Biochemist: The target is an ECF sigma factor: MGQGGEPRRAQAYDGELGEAVARAQEGDEEAFAVAYRIVQPGLLGYLRGLVGDDAEDVASDAWLEIARDLGRFRGDGAGFRGWTATIARHRALDHLRRQRARPRGTALEQDVLELPGPHSTHDQALESITTEQALALLGRLPRDQAEAVLLRVVVGLDGPAAARVLGKRPGAVRTAAHRGLKRLARELGAGSDGEARGTQGTRGAREGRGGRPAG

The starting minibinder is: MTEKEKAKKKYKELPERDQKILQFAFKLHAEYNGIDIAKVSYLDLLVDFIIYLADDDDNLDELFDILMD

Folding the sequences together gives this model.
């Protein structure tokens, strides 16, 4: 939903995107370029969170499939953003699977997160980190939390659309996104926040009492 | 109170760390979705983003419960 002020990006872009997609489906290459420019930044951000430095290669594969299958797409501009995110996700997952099958790619799947701990050399508040650093931090979350945050925040899909991309219920995606943000807050705060007070064992126990399904 | 007023109140009650994570997420969202956050209405835009994340006022409590503890 758009809001006042300058044209809402989602609504303004979704209208322009829907028109560009319709013309691209008729063979208009310039219209396809417009659709690409609207969609690619968010899609690339999502892929950076999933596959890191391989994101551009995976994006290229995704766009080849998007262009090939463009005539099958049905929907408006917002639907197109979800549809492209679905394709990109499939290419990313296939990419990760292929890396696991080849020895050189196993590090990404090993949970090799050398969380060297807070380097504290970056005594940075969240206000000072770059977009690239932000995407890297998000990519270190558990994948379901990372994907939920990336789709809702970076790609800008609403809850139902993100849920369709992930094949999950909207509530599960919402909760994963919120928990992902909370996890980031804890990790960044632990590195520079004086409120730690030195009694950390108790905090670990509290963190462990996540939502049990036995509700 | 309105949904927006409720979200604003709950946001202001958050510890500063949790406020900053919402500001971080909003800054990232605005960057990728072309929202100009230098406007005078920054807090209103941030609150709209918080409501967006919660998917409506029925879920605001869930978001803030997770962020608080």
């Amino acid at each position: 939903m758009g809001q006042g002020g300058e044209p809402r990006r989602a609504q303004a872009y979704d209208g322009e995107l829907g028109e560009a997609v319709a013309r691209a489906q008729e063979g208009d290459e310039e219209a396809f370029a417009v659709a690409y420019r609207i969609v690619q930044p968010g899609l690339l951000g999502y892929l950076r969170g999933l596959v890191g430095d391989d994101a551009e290669d995976v994006a290229s594969d995704a766009w080849l499939e998007i262009a090939r299958d463009l005539g099958r797409f049905r929907g408006d501009g917002a639907g197109f953003r979800g549809w492209t995110a679905t394709i990109a996700r499939h290419r990313a997952l296939d990419h990760l699977r292929r890396q696991r099958a080849r020895p050189r790619g196993t590090a990404l799947e090993q949970d090799v997160l050398e969380l060297p701990g807070p380097h504290s050399t970056h005594d940075q508040a969240l206000e000072s980190i770059t977009t690239e650093q932000a995407l890297a931090l998000l990519g270190r979350l558990p994948r379901d939390q990372a994907e939920a945050v990336l789709l809702r925040v970076v790609v800008g899909l609403d809850g139902p659309a993100a849920a369709r991309v992930l094949g999950k219920r909207p509530g599960a995606v919402r909760t994963a996104a919120h928990r992902g943000l909370k996890r980031l807050a804890r990790e960044l705060g632990a590195g520079s926040d004086g409120e730690a007070r030195g009694t950390q064992g108790t905090r670990g126990a509290r963190e462990g009492r996540g939502g049990r399904p036995a509700g | 109170m309105t949904e927006k007023e409720k979200a604003k109140k709950k946001y202001k009650e958050l510890p500063e760390r949790d406020q900053k994570i919402l500001q971080f997420a909003f800054k990232l969202h605005a960057e990728y979705n072309g929202i100009d956050i230098a406007k005078v209405s920054y807090l209103d835009l941030l609150v709209d983003f918080i409501i967006y994340l919660a998917d409506d006022d029925d879920n605001l409590d869930e978001l803030f419960d997770i962020l608080m503890d």

Structural biologist: All the structures and binding effects we discuss are computed, not measured.

Biochemist: Could F24H/L28M give the binder a tighter hold on the target?

Structural biologist: No, the predicted hold is looser, so the starting design remains our template. Binder Phe24 rests against target Leu126, Ile129 and Ala134, whereas histidine only grazes the first two. Binder Met28 trades target Val153 and Val154 for Leu135. Poorer hydrophobic packing at either position may be responsible.

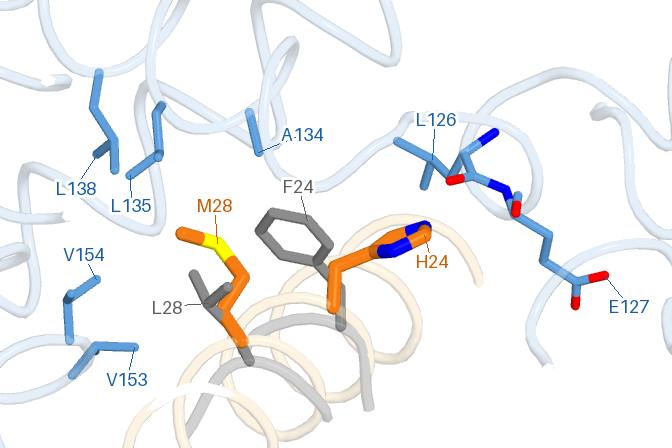
F24H/L28M near target Leu126, Ala134 and Val153, with old side chains gray, new ones orange and target residues blue. Only one of the repeated predictions is pictured each time, with dashes for its possible hydrogen bonds; the text goes by what most predictions agree on, which may be fewer bonds.

Biochemist: Should I consider I21L/H29Y a downgrade from the template?

Structural biologist: Yes, a predicted downgrade. Binder Leu21 loses isoleucine's contacts with target Leu126 and Leu184. Binder Tyr29 still meets target Val153, but lacks histidine's hydrogen bond to its backbone. Either loss could matter.

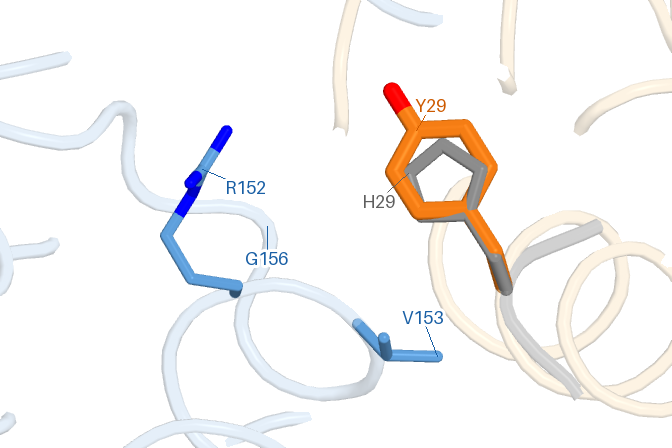
H29Y beside target Arg152, Val153 and Gly156.

Biochemist: How does F24L/E31K/Y52W affect the thermodynamic favorability of binding?

Structural biologist: It is computed to be essentially unaffected, and the template stays. Binder Leu24 keeps only target Ala134, while binder Lys31 settles against target Thr131. Binder Trp52 replaces tyrosine's side-chain hydrogen bonds to the backbone of target Arg152, Gly156 and Leu157 with packing. Gains and losses may cancel.

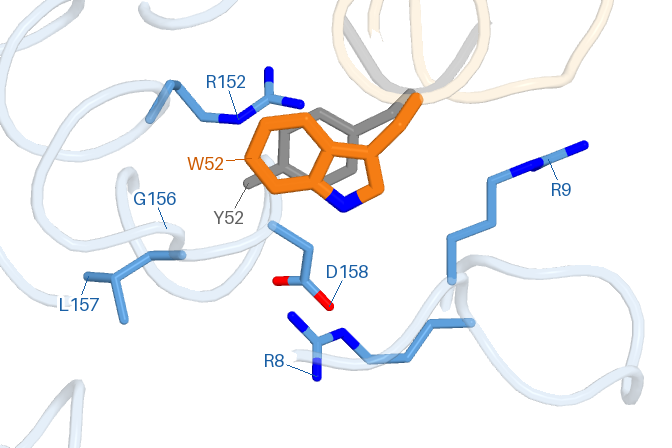
Y52W with target Arg152, Gly156 and Leu157.

Biochemist: Weaker or stronger: the binder with D36Y/K39H/A54L?

Structural biologist: Weaker, in the prediction. Binder positions 36 and 39 make no lasting target contact before or after, and 54 stays marginal. Binder Asp55 and Asn59 lose packing against target Arg174, but the mutated residues' own contacts explain little.

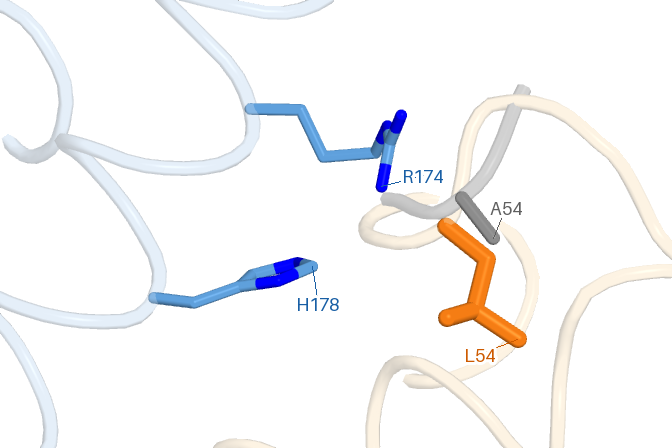
A54L near target Arg174 and His178.

Biochemist: Could N33Y/G34Q tighten the hold?

Structural biologist: No, the modelled hold is far looser. Binder Tyr33 gains contacts, including target Tyr13 and Arg81, but loses asparagine's hydrogen bond to the backbone of target Val154. Replacing binder Gly34 removes a backbone hydrogen bond to target Arg9. Perhaps this turn needs glycine's flexibility, or the added bulk shifts the helix.

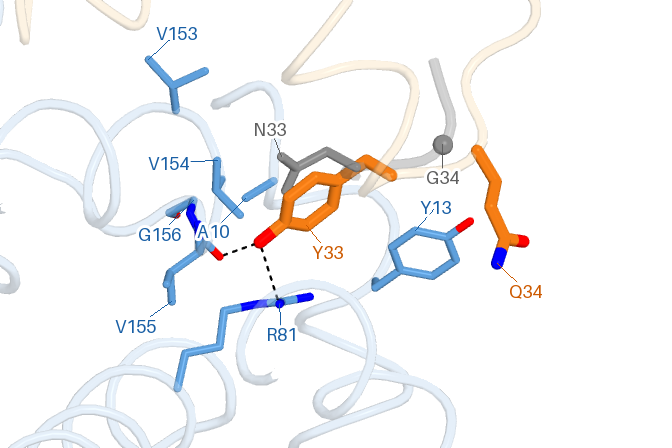
N33Y/G34Q among target Tyr13, Arg81 and Val154.

Biochemist: Is the E31R/A54L mutant a step down?

Structural biologist: Yes, a large one is predicted. Binder Arg31 gains a hydrogen bond to target Thr131, and Leu54, like alanine, hardly reaches the target. Neither explains the drop, although elsewhere binder Arg17 and Ile21 lose contacts around target Leu184 and Ala185.

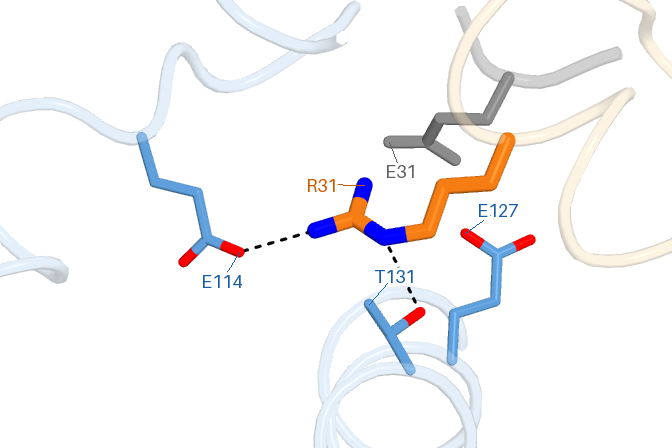
E31R with target Glu114, Glu127 and Thr131.

Biochemist: What happens to the favorability of binding with K20M/F24L/N59G?

Structural biologist: It is predicted to rise, and this mutant becomes the template. Binder Met20 lies against target His122, where lysine made only glancing contacts nearby. Binder Leu24 here keeps all of phenylalanine's partners. Binder Gly59 gives up a hydrogen bond to target Arg174, whose salt bridge with binder Asp55 passes to Asp56. Methionine's nonpolar packing may help, but no mutation is isolated.

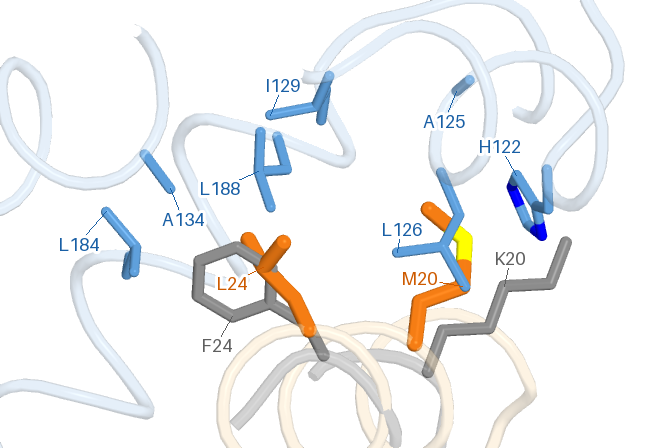
K20M/F24L beside target His122, Leu126, Ile129 and Ala134.

Biochemist: Is binding weaker or stronger with I21A/L63I?

Structural biologist: Stronger, by prediction, so both mutations join the template. Binder Ala21 loses target Leu181 but keeps Leu184 and Ala185, while binder Ile63 meets target His178 as leucine did. Binder Asp18, Met20 and Leu24 all gain packing, suggesting that the smaller alanine lets their helix settle closer.

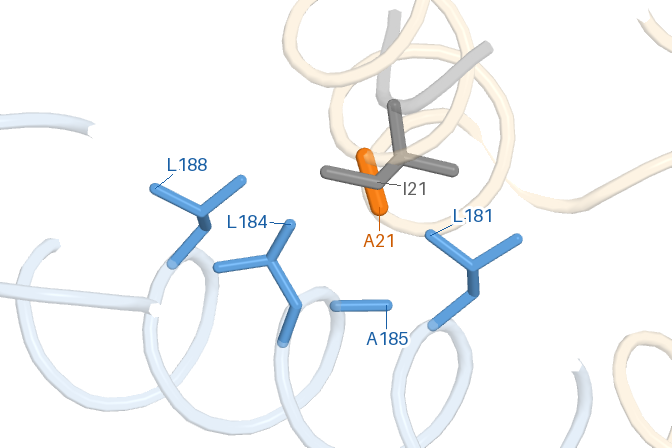
I21A facing target Leu181, Leu184 and Ala185.

Biochemist: Could D55E/E62Q give a firmer grip?

Structural biologist: No, the expected grip is similar, and the template is unchanged. Binder Gln62 loses the salt bridge to target Arg174 but retains hydrogen bonds to Thr175 and His178. The longer binder Glu55 reaches target Arg174 as well as Arg152, possibly compensating.

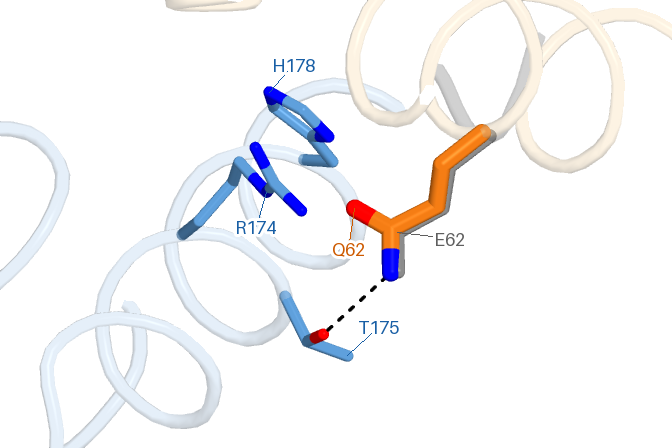
E62Q beside target Arg174, Thr175 and His178.

Biochemist: Would Y32H/N33Q/D65S count as a downgrade?

Structural biologist: No, it is a lateral move in the predictions, and is not kept. Binder His32 retains target Val154 and gains Gly42, but loses Pro41, Gly45 and Thr131. Binder Gln33 still hydrogen-bonds to the backbone of target Val154, so either amide may serve. Binder position 65 stays off the interface.

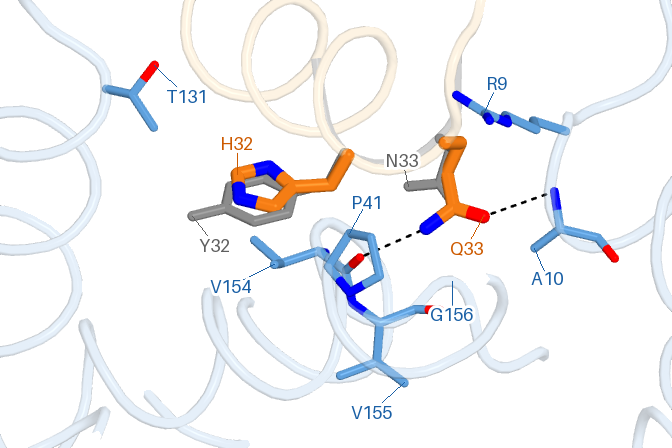
Y32H/N33Q near target Pro41, Thr131, Val154 and Val155.

Biochemist: How does binding favorability respond to E3I/Y32H/E62H?

Structural biologist: The computed favorability hardly moves, so the template stands. Binder position 3 makes no stable contact either way, and His32 again covers less of the target. Binder His62 loses the salt bridge to target Arg174 but still packs against Thr175 and hydrogen-bonds to His178, which may suffice.

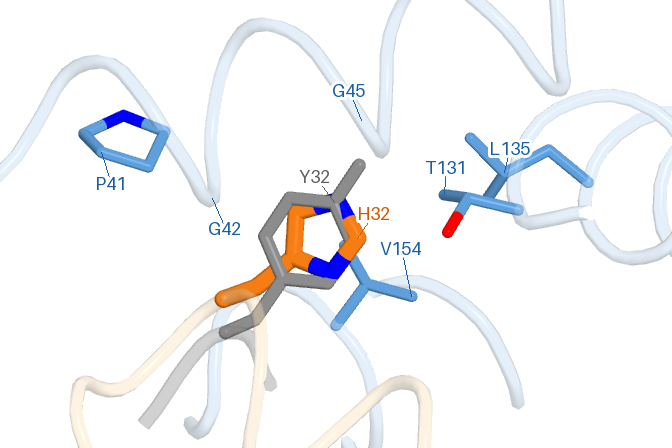
Y32H with target Pro41, Gly42 and Val154.

Biochemist: Weaker or stronger with Q23K/Y32H?

Structural biologist: Neither, as modelled, and the template again stays. Binder Lys23 keeps its contact with target Leu126 and adds a salt bridge to Asp123, while binder His32 behaves as before. The effects could be small or could offset each other.

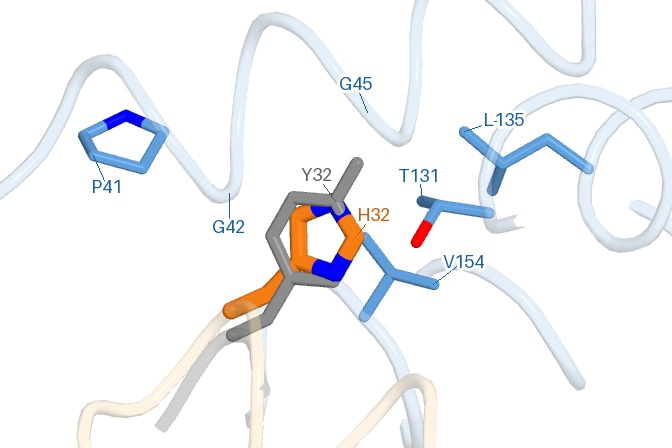
Y32H among target Gly42, Gly45, Thr131 and Val154.

Biochemist: Might H29F/I35V/A54I hold the target more tightly?

Structural biologist: No, a much looser hold is expected. Binder Phe29 cannot make histidine's hydrogen bond to the backbone of target Val153, and the shorter binder Val35 loses target Arg9. Binder position 54 remains peripheral, though neighboring Asp55 loses its salt bridge to target Arg152. As with H29Y, the missing histidine bond is a plausible cause.

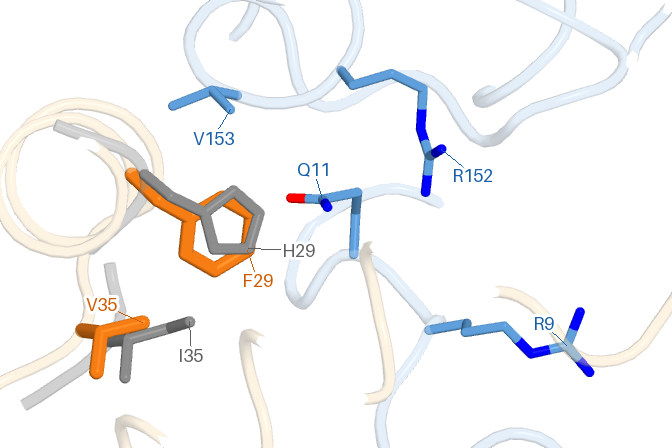
H29F/I35V near target Arg9, Arg152 and Val153.

Biochemist: Should M20V/E62L/L67D be considered a downgrade?

Structural biologist: Yes, a severe one is predicted. Binder Val20 only brushes target His122 and Leu126, where methionine packed. Binder Leu62 cannot form glutamate's polar bonds. Binder Asp67 loses leucine's contacts with target Leu181 and Lys182, making no steady salt bridge in return. All three could contribute.

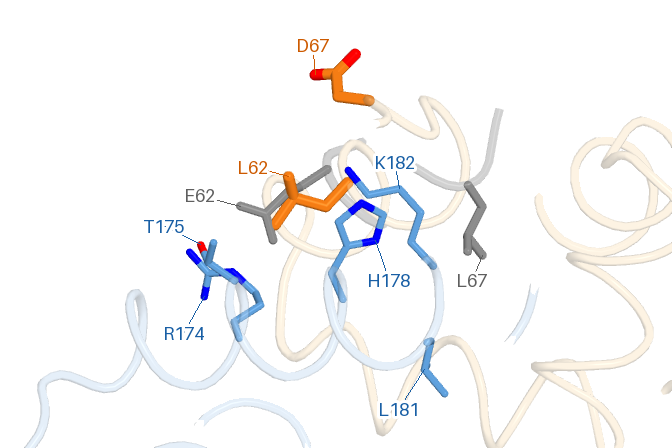
E62L/L67D along target Arg174, His178, Leu181 and Lys182.

Biochemist: What does M20I/E62R/I63H do to the favorability of binding?

Structural biologist: It falls sharply in the prediction. Binder Ile20 keeps methionine's partners, and binder His63 adds a hydrogen bond to target His178. Binder Arg62, however, loses glutamate's bonds and puts a positive charge beside target Arg174, so repulsion is a likely contributor.

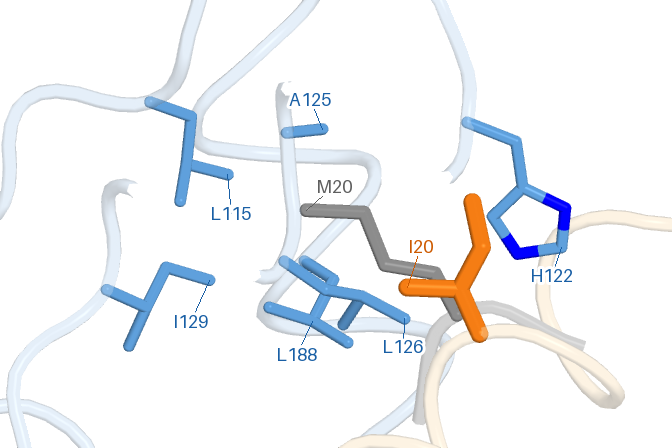
M20I beside target His122 and Leu126.

Biochemist: Which design comes out best overall?

Structural biologist: The one carrying K20M/I21A/F24L/N59G/L63I, which has a confidently modelled interface and is predicted to bind far better than the start: MTEKEKAKKKYKELPERDQMALQLAFKLHAEYNGIDIAKVSYLDLLVDFIIYLADDDDGLDEIFDILMD

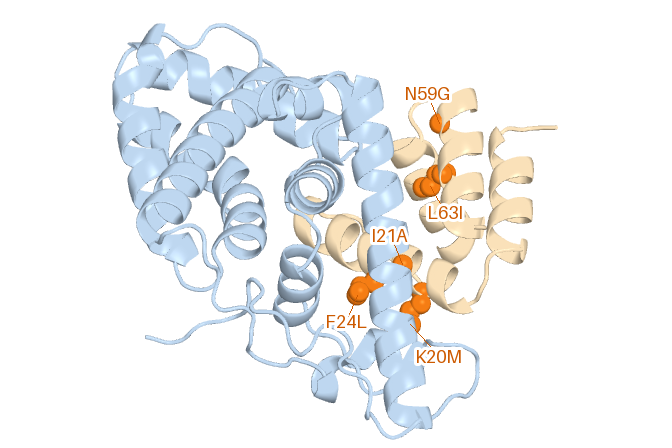
The final complex, with the target pale blue, the binder pale orange and side chains that differ from the start as orange spheres.

Biochemist: So what does this target want from a binder?

Structural biologist: The predictions favor a nonpolar helix face, with binder Met20, a small Ala21, Leu24 and Leu28 against the target surface around Leu126, Ala134 and Leu184. They also favor side chains that hydrogen-bond to the target backbone from Arg152 to Leu157, notably binder His29 and an amide at 33. Binder positions 32 and 52 appear to tolerate some other aromatic rings.

Near target Arg152 and Arg174, the favored binder has acidic residues at 55 and 56, plus glutamate or a neutral hydrogen-bonding residue at 62. Its hydrophobic Ile63, Ile66 and Leu67 cover the target helix from His178 to Lys182.

Because the mutations come in groups, individual blame is uncertain. Still, the predictions argue against giving the binder histidine at 24, phenylalanine or tyrosine at 29, extra bulk at 33 and 34 together, large hydrophobic side chains at 54, leucine or arginine at 62, or aspartate at 67.